The target is an RNase H type-1 domain-containing protein from Brassica.

Target sequence: MEILRSYERASGQIINAHKSSISFSSKTPTDTPILTTRPNLAPNEATVFCNTDAAWRSDHKAAGLGWIFTNRNSQELHRASTPHQNVSSACMGEALAIREALIQAASLQFTNICIRTDSQVLVRAITMRRRSMELYGILSDIDSLAFSSSSPFSSCSFTFTPRACNGPAGLLAKSCLFSLMGPRP

Starting binder: RNLPEEHFELQRQLQEILRQDNPDPKDIFKLYRKMRKHRRESKKELRKVKRMIAEEGEETSEEEKREHREARNMLKSMVFLMEVGMNRLMRLL

Co-folded model of the target and the binder:
Amino acid sequence: MEILRSYERASGQIINAHKSSISFSSKTPTDTPILTTRPNLAPNEATVFCNTDAAWRSDHKAAGLGWIFTNRNSQELHRASTPHQNVSSACMGEALAIREALIQAASLQFTNICIRTDSQVLVRAITMRRRSMELYGILSDIDSLAFSSSSPFSSCSFTFTPRACNGPAGLLAKSCLFSLMGPRP
Amino acid sequence: RNLPEEHFELQRQLQEILRQDNPDPKDIFKLYRKMRKHRRESKKELRKVKRMIAEEGEETSEEEKREHREARNMLKSMVFLMEVGMNRLMRLL
């Protein structure tokens, strides 16, 4: 279908505009398809994993949000980050990162997604479908993305990961935050 | 003028508004209307693809069946993400 080819082209332009990282060129020497300049847009029934994190500065109320998609073999499919202003807490930053990761997962047509976060509070809040006043709109969006009957995800789950196992997403978020703020004198 | 290009252009315009501290309500309403129109057109295309799936027969190749389902999933995602974006815009008002 021509519409599928148009979507593939258009989604590649979005990724380039965000300056998202591409998969590493170096893997085991047994296979050659190591340079992928665009994500594969064909629907994928295998679960895609996404590690999310945020780096928050309380004095500026700003955050860097970061997320990294991997397959079940821990091979990176895509990564992205974005700055965010008016962030009132570290927990708010982490929730924002989850929402942005889900939005991009839907755009990339990942139909089975597992979000990994180092926030046990958010995993519980999302899983129990609880709302706080601080995070109401963000949690409402996450709930709609994950659990609405019209959601594009066939499965969407949230799991806790220890901070020690979330280093790459944390570094991505910190790099984003530092680029927003610049080095200190 | 195609639906996927328009989809990602509208997503870019949404991000531009969401970055502003005090976006102009007229710009919010203008984008909301564009997104609503695009969602409506995407729903129309989604219905066409759903009919193509329902009309599949033994002569429909496995590749063609896969393309129909990929298009359905893509259009479903586009419709849904417009709705999410429209809700985010309304919260700014």
């Amino acid at each position: 279908m021509e519409i599928l080819r148009s979507y593939e082209r258009a989604s590649g332009q979005i990724i380039n505009a965000h300056k998202s990282s591409i998969s590493f060129s170096s893997k085991t020497p047994t296979d050659t398809p190591i340079l992928t300049t665009r994500p594969n847009l064909a629907p994928n029934e295998a679960t895609v994993f996404c590690n999310t994190d945020a780096a928050w500065r309380s004095d500026h109320k700003a955050a860097g949000l970061g997320w990294i998609f991997t397959n079940r073999n821990s091979q990176e499919l895509h990564r992205a980050s974005t700055p965010h202003q008016n962030v009132s807490s570290a927990c708010m930053g982490e929730a924002l990162a989850i929402r942005e990761a889900l939005i991009q997962a839907a755009s990339l047509q990942f139909t089975n997604i597992c979000i990994r976060t180092d926030s046990q509070v958010l995993v519980r809040a999302i899983t129990m479908r609880r709302r706080s006043m601080e995070l109401y709109g963000i949690l409402s969006d996450i709930d709609s993305l994950a659990f609405s009957s019209s959601s594009p995800f066939s499965s969407c789950s949230f799991t806790f990961t220890p901070r020690a196992c979330n280093g790459p997403a944390g570094l991505l978020a910190k790099s984003c935050l530092f680029s927003l703020m610049g080095p200190r004198p | 003028r195609n639906l996927p290009e328009e989809h990602f252009e509208l997503q870019r315009q949404l991000q531009e508004i969401l970055r502003q501290d005090n976006p102009d309500p007229k710009d919010i309403f203008k984008l909301y209307r564009k997104m609503r129109k695009h969602r409506r057109e995407s729903k129309k295309e989604l219905r066409k693809v759903k009919r193509m799936i329902a009309e599949e027969g033994e002569e429909t190749s496995e590749e063609e069946k896969r393309e129909h389902r990929e298009a359905r999933n893509m259009l479903k995602s586009m419709v849904f993400l417009m709705e999410v974006g429209m809700n985010r815009l309304m919260r700014l008002l």

Every structure and binding effect described here is a computer prediction, not a measurement.

Trial 1 makes two mutations in the binder's third helix, E70V and L81M. E70 lies against the target's L4, A42 and P43, while L81 packs against its I103, A106 and S107. The pair is predicted to be very harmful, and the starting design remains the running best. The variant has no reliable docked position, so there are no new contacts to inspect. A flexible methionine may fit the leucine's site poorly, or valine may weaken the helix, but the two effects cannot be separated.

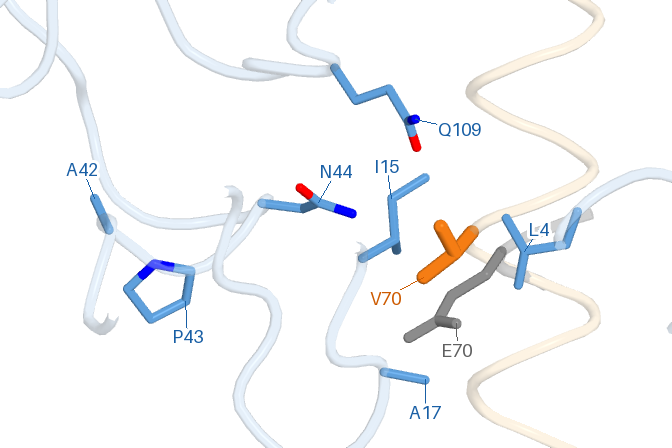
E70V near the target's L4, A42 and P43, with the old side chain in gray, the new one in orange and target residues in blue. Throughout, dashed lines are the polar contacts of just the one model drawn; a bond that most other predictions lack is treated as absent in the text.

Trial 2 is R91K, near the end of the third helix. The arginine forms a salt bridge with the target's D141, rests on G137 and sits near the like-charged R99. The variant is a poorer predicted binder and is dropped. Lysine keeps the bridge but loses G137; elsewhere, binder L75 gains the target's I3 and binder F80 loses its S148. Charge alone seems insufficient here, perhaps because arginine's broad, flat tip also provides packing.

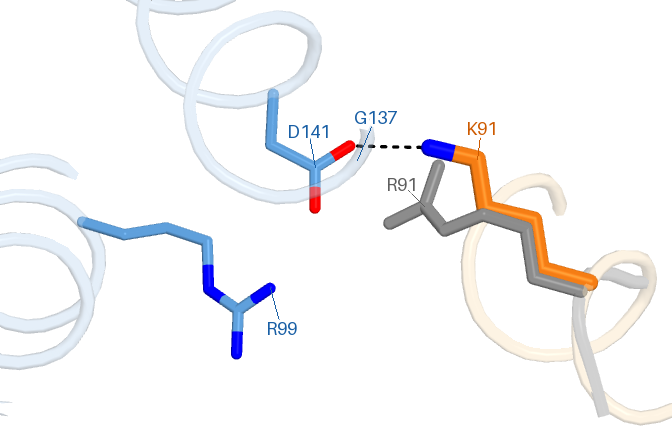
R91K with the target's R99, G137 and D141.

Trial 3 combines F8Y in the first helix with R88K in the third. F8 covers the target's Y7, A10, S11 and I14, and R88 pairs with its E100, close to R99. This is a much poorer predicted binder, with no dependable binding pose, and it is discarded. Both swaps look conservative, but one adds a hydroxyl at a largely nonpolar patch and the other shortens a charged side chain. Either could be responsible.

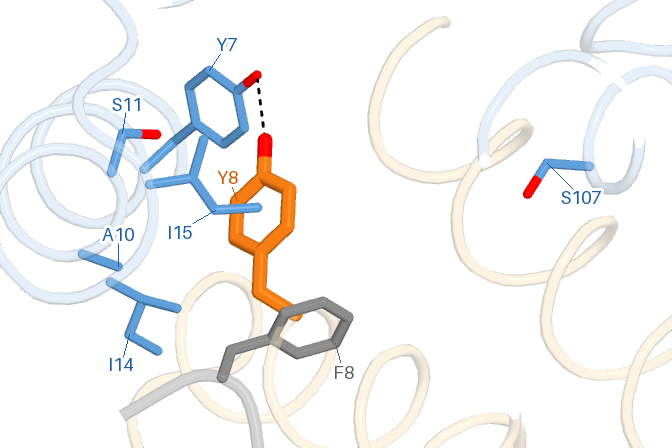
F8Y beside the target's Y7, A10, S11 and I14.

Trial 4 pairs F8Y, at that same patch, with A71E. The small A71 of the third helix sits against the target's M1 and L4. The combination is predicted to be severely harmful and is not kept. Again the model cannot place the binder convincingly. F8Y is shared with the previous trial, which makes it suspect, but putting a charge against two hydrophobic residues could be costly in itself.

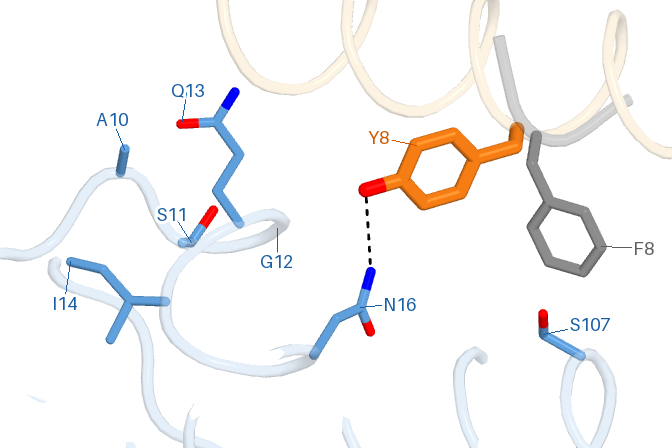
F8Y with the target's A10, S11, I14 and nearby residues.

Trial 5 tries A71K and S77Y. Besides replacing the alanine that touches the target's M1 and L4, it replaces a serine that hydrogen bonds to the backbone of the target's A106. The result is a far poorer predicted binder, so the starting design stays. No trustworthy complex emerges. Both original residues are small and close to the target, so crowding is a reasonable guess.

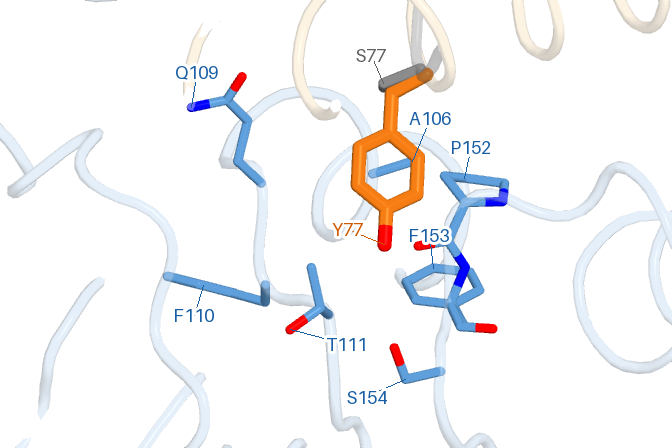
S77Y, laid onto the earlier design's pose, near the target's A106, Q109 and P152.

Trial 6 introduces E70R and N73T, about a helical turn apart. E70 contacts the target's L4, A42 and P43, whereas N73 only grazes its P43 and Q109. Together they are predicted to be helpful, and this variant becomes the running best. R70 keeps L4 and forms a salt bridge with the target's E8. T73 packs against Q109, although binder M74 loses its backbone hydrogen bond to that residue. The charge pairing and the closer fit of threonine could each contribute, but neither is tested alone.

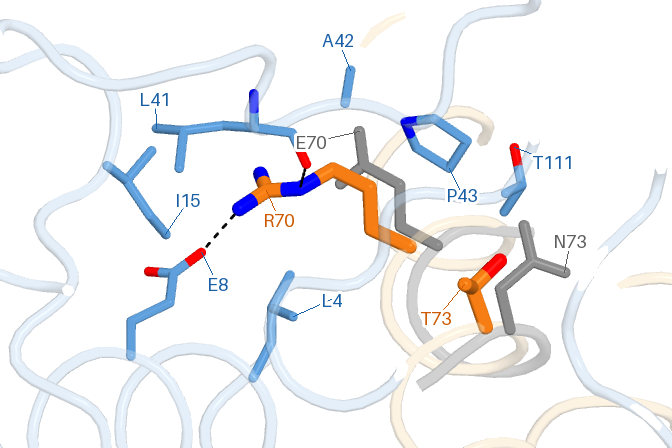
E70R and N73T among the target's L4, E8, A42, P43 and T111.

Trial 7 is L3D, at the start of the first helix, where the binder's leucine only brushes the target's I3. It is predicted to be strongly harmful and is rejected. The aspartate makes no lasting contact, and neighboring binder N2 loses its hydrogen bond to the target's S6. Such small contact changes do not fully explain the effect; the leucine may help position this end of the binder.

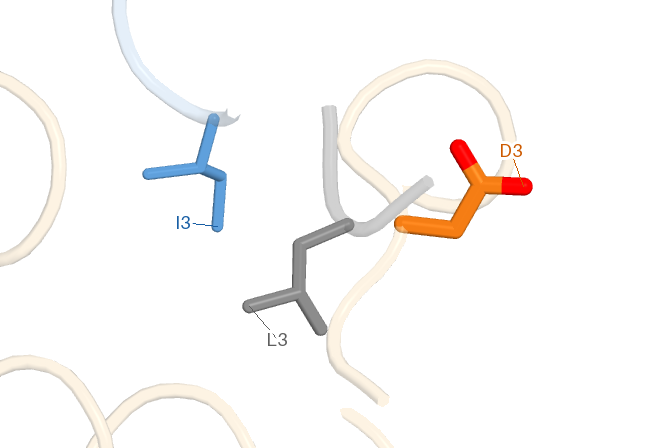
L3D next to the target's I3.

Trial 8 makes T73L and M78Y in the third helix. T73 rests on the target's Q109, and M78 on its Y7. This variant is a much poorer predicted binder than the running best and is set aside. L73 has no stable contact and Y78 hardly reaches Y7. Binder S77 also loses its hydrogen bond to the target's A106, and binder F80 loses S148. Losses spread along the helix suggest that it sits differently, possibly because the rigid tyrosine cannot fit where methionine does.

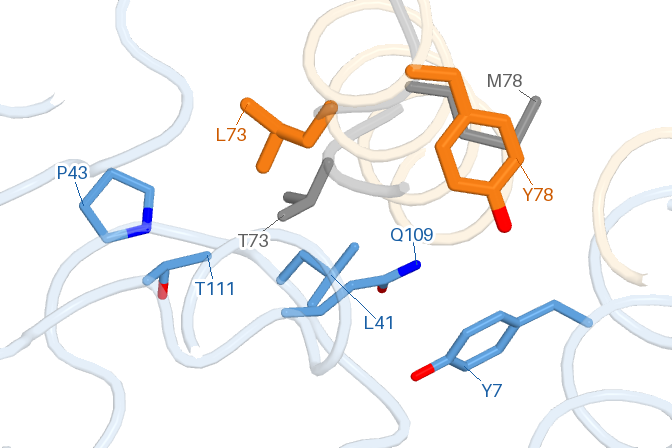
T73L and M78Y with the target's Y7, Q109 and T111.

Trial 9 is F80M. This third-helix phenylalanine spreads across the target's S144, L145, S148, S150, S151 and P152. The mutation is predicted to be helpful and joins E70R and N73T in the running best. Methionine retains S144, L145, S150 and P152. Meanwhile, binder K76 gains a hydrogen bond to the backbone of the target's S151, and binder V84 packs against its D141. A slimmer, flexible side chain may let the helix settle more comfortably, even though it touches less of the target itself.

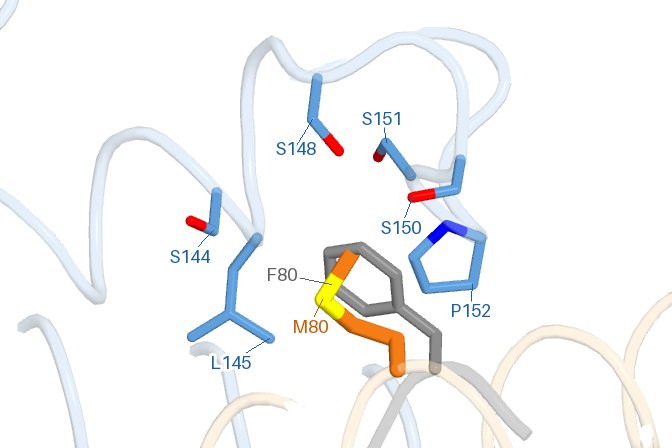
F80M against the target's S144, L145, S148, S150, S151 and P152.

Trial 10 combines E67Q with the reversion R70E. Both old residues pack on the target's L4; E67 also hydrogen bonds to the backbone of M1, and R70 pairs with E8. The change is predicted to be harmless, but with no gain it is not adopted. Q67 packs on M1 and L4. E70 keeps L4 and, although close to the like-charged E8, finds a salt bridge with the target's K19. Having partners of both signs nearby may let position 70 take either charge, which cautions against crediting trial 6 to arginine alone.

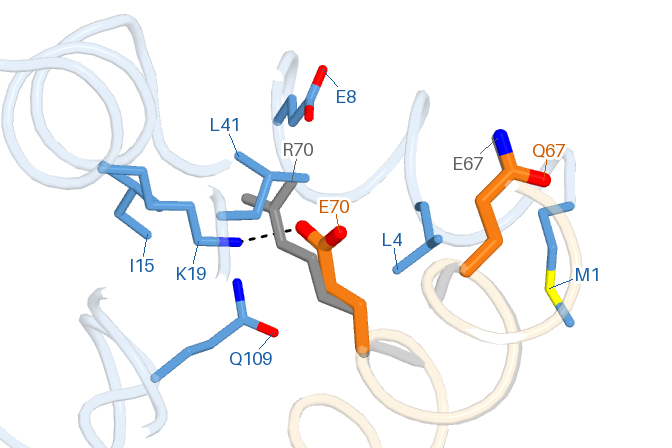
R70E and E67Q near the target's M1, L4, E8 and K19.

Trial 11 tests E67T, replacing the glutamate that contacts the target's L4 and the M1 backbone. Predicted binding is about the same, and E67 stays. Threonine touches those residues only lightly, while M52 in the binder's second helix picks up M1. The glutamate's hydrogen bond appears dispensable, as it does in the previous trial.

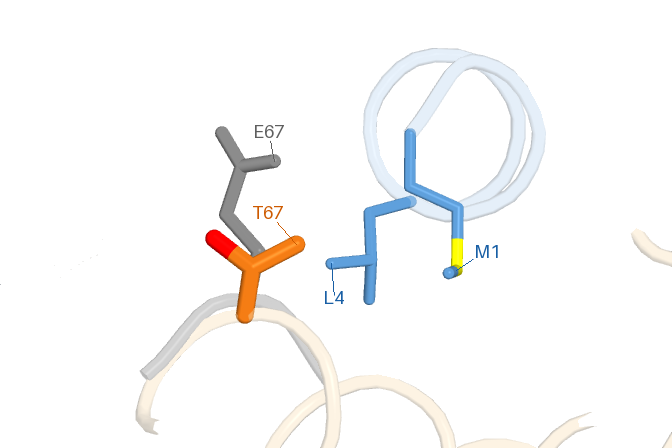
E67T beside the target's M1 and L4.

Trial 12 makes R66E and E83D at third-helix positions with no consistent target contact. The pair is predicted to be harmless and leaves the running best unchanged. Neither new residue engages the target, which probably explains why even a charge reversal matters so little.

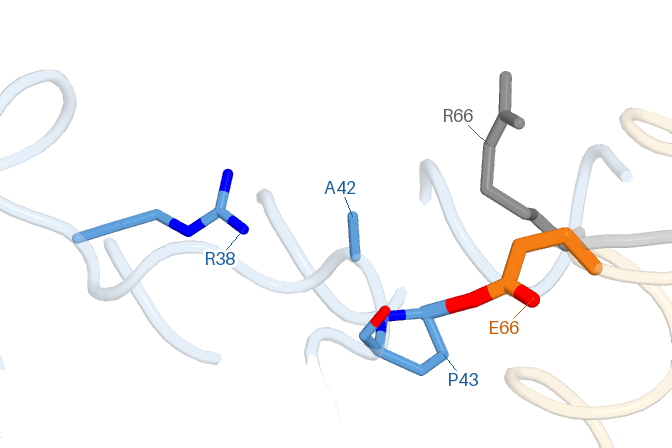
R66E with the target's R38, A42 and P43.

Trial 13 is N87Q, lengthening a third-helix residue that just reaches the target's D141. The variant is neither a better nor a poorer predicted binder and is not retained. Glutamine makes the same marginal contact, so its extra reach seems to add nothing.

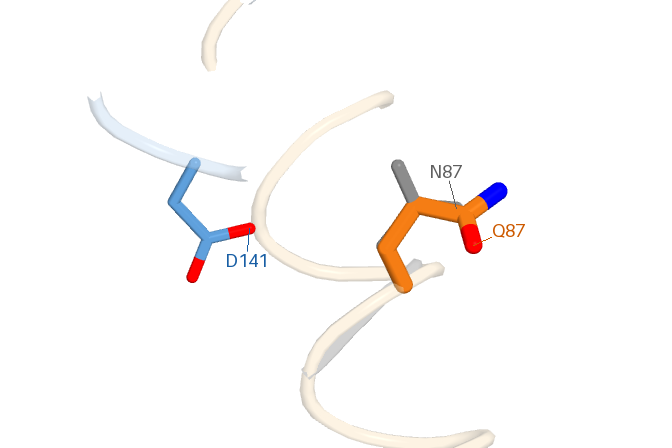
N87Q near the target's D141.

Trial 14 joins P4I with S77W. P4, early in the first helix, packs against the target's I3, S6 and Y7, and S77 both packs on A106 and hydrogen bonds to its backbone. The predicted effect is very harmful, and both are dropped. The new isoleucine only skims the target's Y7 and A10, while W77 packs on A106 and S107 without the hydrogen bond. Binder A71, T73 and M78 lose the target's L4, T111 and Y7, respectively. Tryptophan may wedge the helix away, consistent with the S77Y variant, though losing the proline could matter as much.

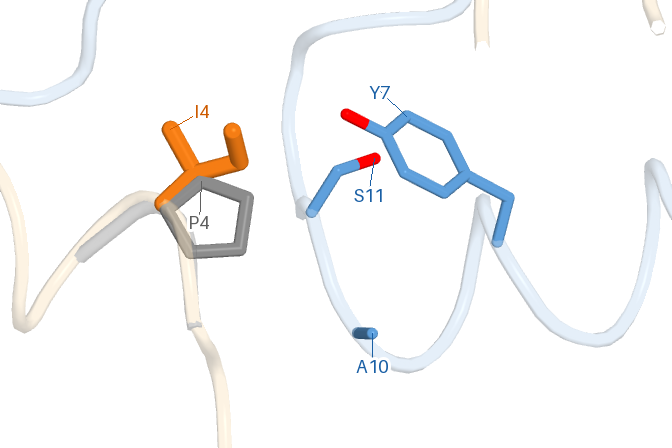
P4I, with the old binder laid onto the new pose, near the target's Y7, A10 and S11.

Trial 15 is T73I. In the running best, this threonine packs on the target's Q109 and T111. The mutation is predicted to be harmless, without improving matters, so threonine stays. Isoleucine keeps both contacts, though binder R70 loses its bridge to E8 and binder A71 loses L4. Threonine and isoleucine both branch at the beta carbon, unlike the leucine of trial 8, so shape may count for more here than the hydroxyl.

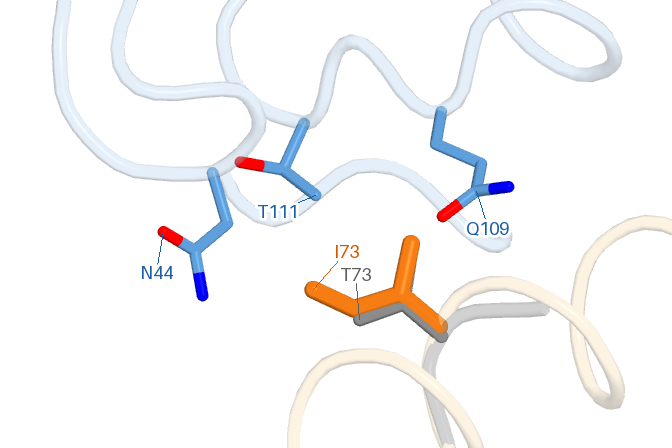
T73I with the target's N44, Q109 and T111.

Trial 16 tries A71V and L75V. A71 sits against the target's M1 and L4, and L75 has a faint contact with its I3. The variant is a comparable predicted binder and is not carried forward. V71 keeps its partners and adds I3, while V75 loses touch with the target. Position 71 apparently has room for a modest nonpolar residue, although a gain there could be masking a loss at 75.

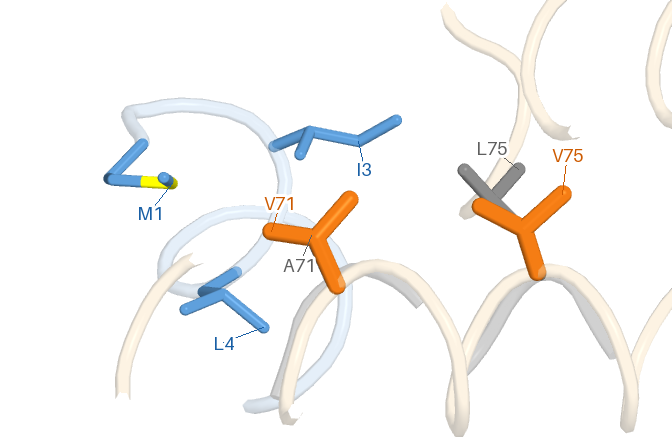
A71V and L75V beside the target's M1, I3 and L4.

Trial 17 combines E63M with R88Y. E63 has no regular target contact, whereas R88 bridges to the target's E100 and packs against R99 despite their like charges. This is a poorer predicted binder, and the running best stands. M63 makes no stable contact either. Y88 keeps R99 and hydrogen bonds to the target's H84, but the salt bridge is gone. Binder Q15 gains hydrogen bonds to the target's T82 and E100, and binder L18 reaches H84, while binder T73 loses its packing and K76 its hydrogen bond. The binder seems to shift, and the new contacts may not repay the loss of arginine's pairing.

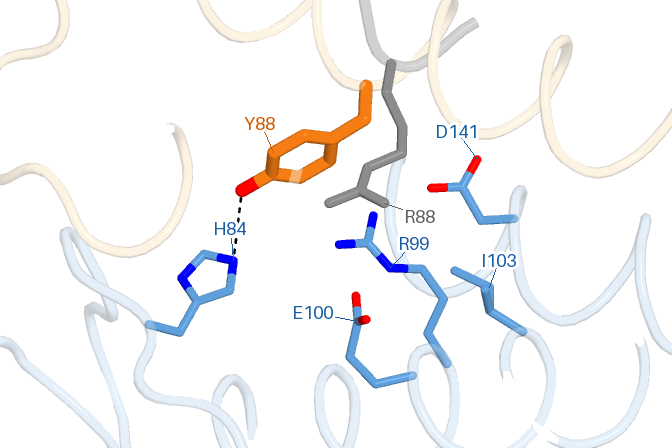
R88Y among the target's H84, R99, E100, I103 and D141.

Trial 18 is K76N. The lysine, in the third helix, hydrogen bonds to the backbone of the target's S151 and packs on P152. The swap is predicted to be harmless but no better, so K76 remains. Asparagine loses the bond and scarcely touches P152. This suggests that the benefit of F80M does not depend on that hydrogen bond.

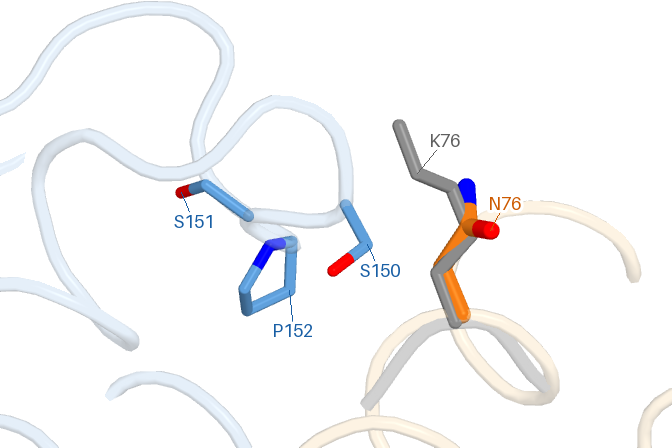
K76N near the target's S150, S151 and P152.

The best design overall comes from trial 9 and carries E70R, N73T and F80M. It is a much better predicted binder than the starting design, with a confidently modelled interface.

Final binder: RNLPEEHFELQRQLQEILRQDNPDPKDIFKLYRKMRKHRRESKKELRKVKRMIAEEGEETSEEEKREHRRARTMLKSMVMLMEVGMNRLMRLL

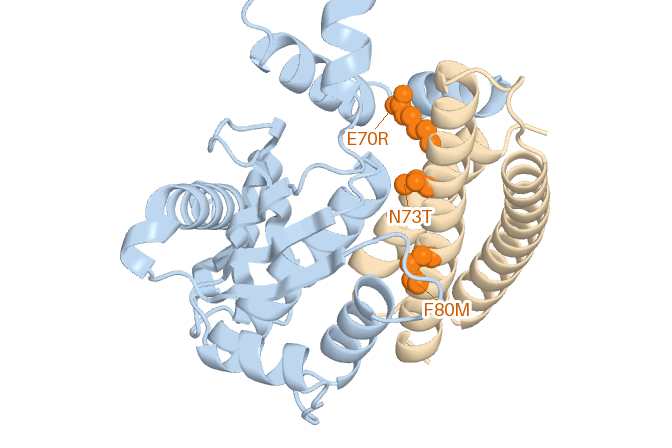
The whole final complex, with the target in pale blue, the binder in pale orange and the side chains that differ from the start as orange spheres.

For this target, the predictions favor a long helix with closely fitting, mostly nonpolar side chains, supported by the start of the first helix. Binder P4, F8, M74 and M78 surround the target's Y7, and L81 covers its I103, A106 and S107. These are best left in place, though M74 is untested and the others change only in paired mutations. Binder L3 is also worth keeping despite its slight contact.

The predictions further favor methionine over phenylalanine at binder position 80, facing the target's L145 and P152; threonine or isoleucine at 73, facing Q109 and T111; a small nonpolar residue at 71, facing M1 and L4; and serine at 77, facing A106. Arginine is preferred at 91, opposite D141, and probably at 88, opposite E100. Positions 66, 67, 76, 83 and 87 tolerate the swaps tried, and 70 appears to accept either charge.

The mutations to avoid are aspartate at binder position 3 and lysine at 91. With less certainty, since each comes with a second mutation, the predictions also disfavor a charge at 71, tyrosine at 8 or 78, and a bulky aromatic at 77.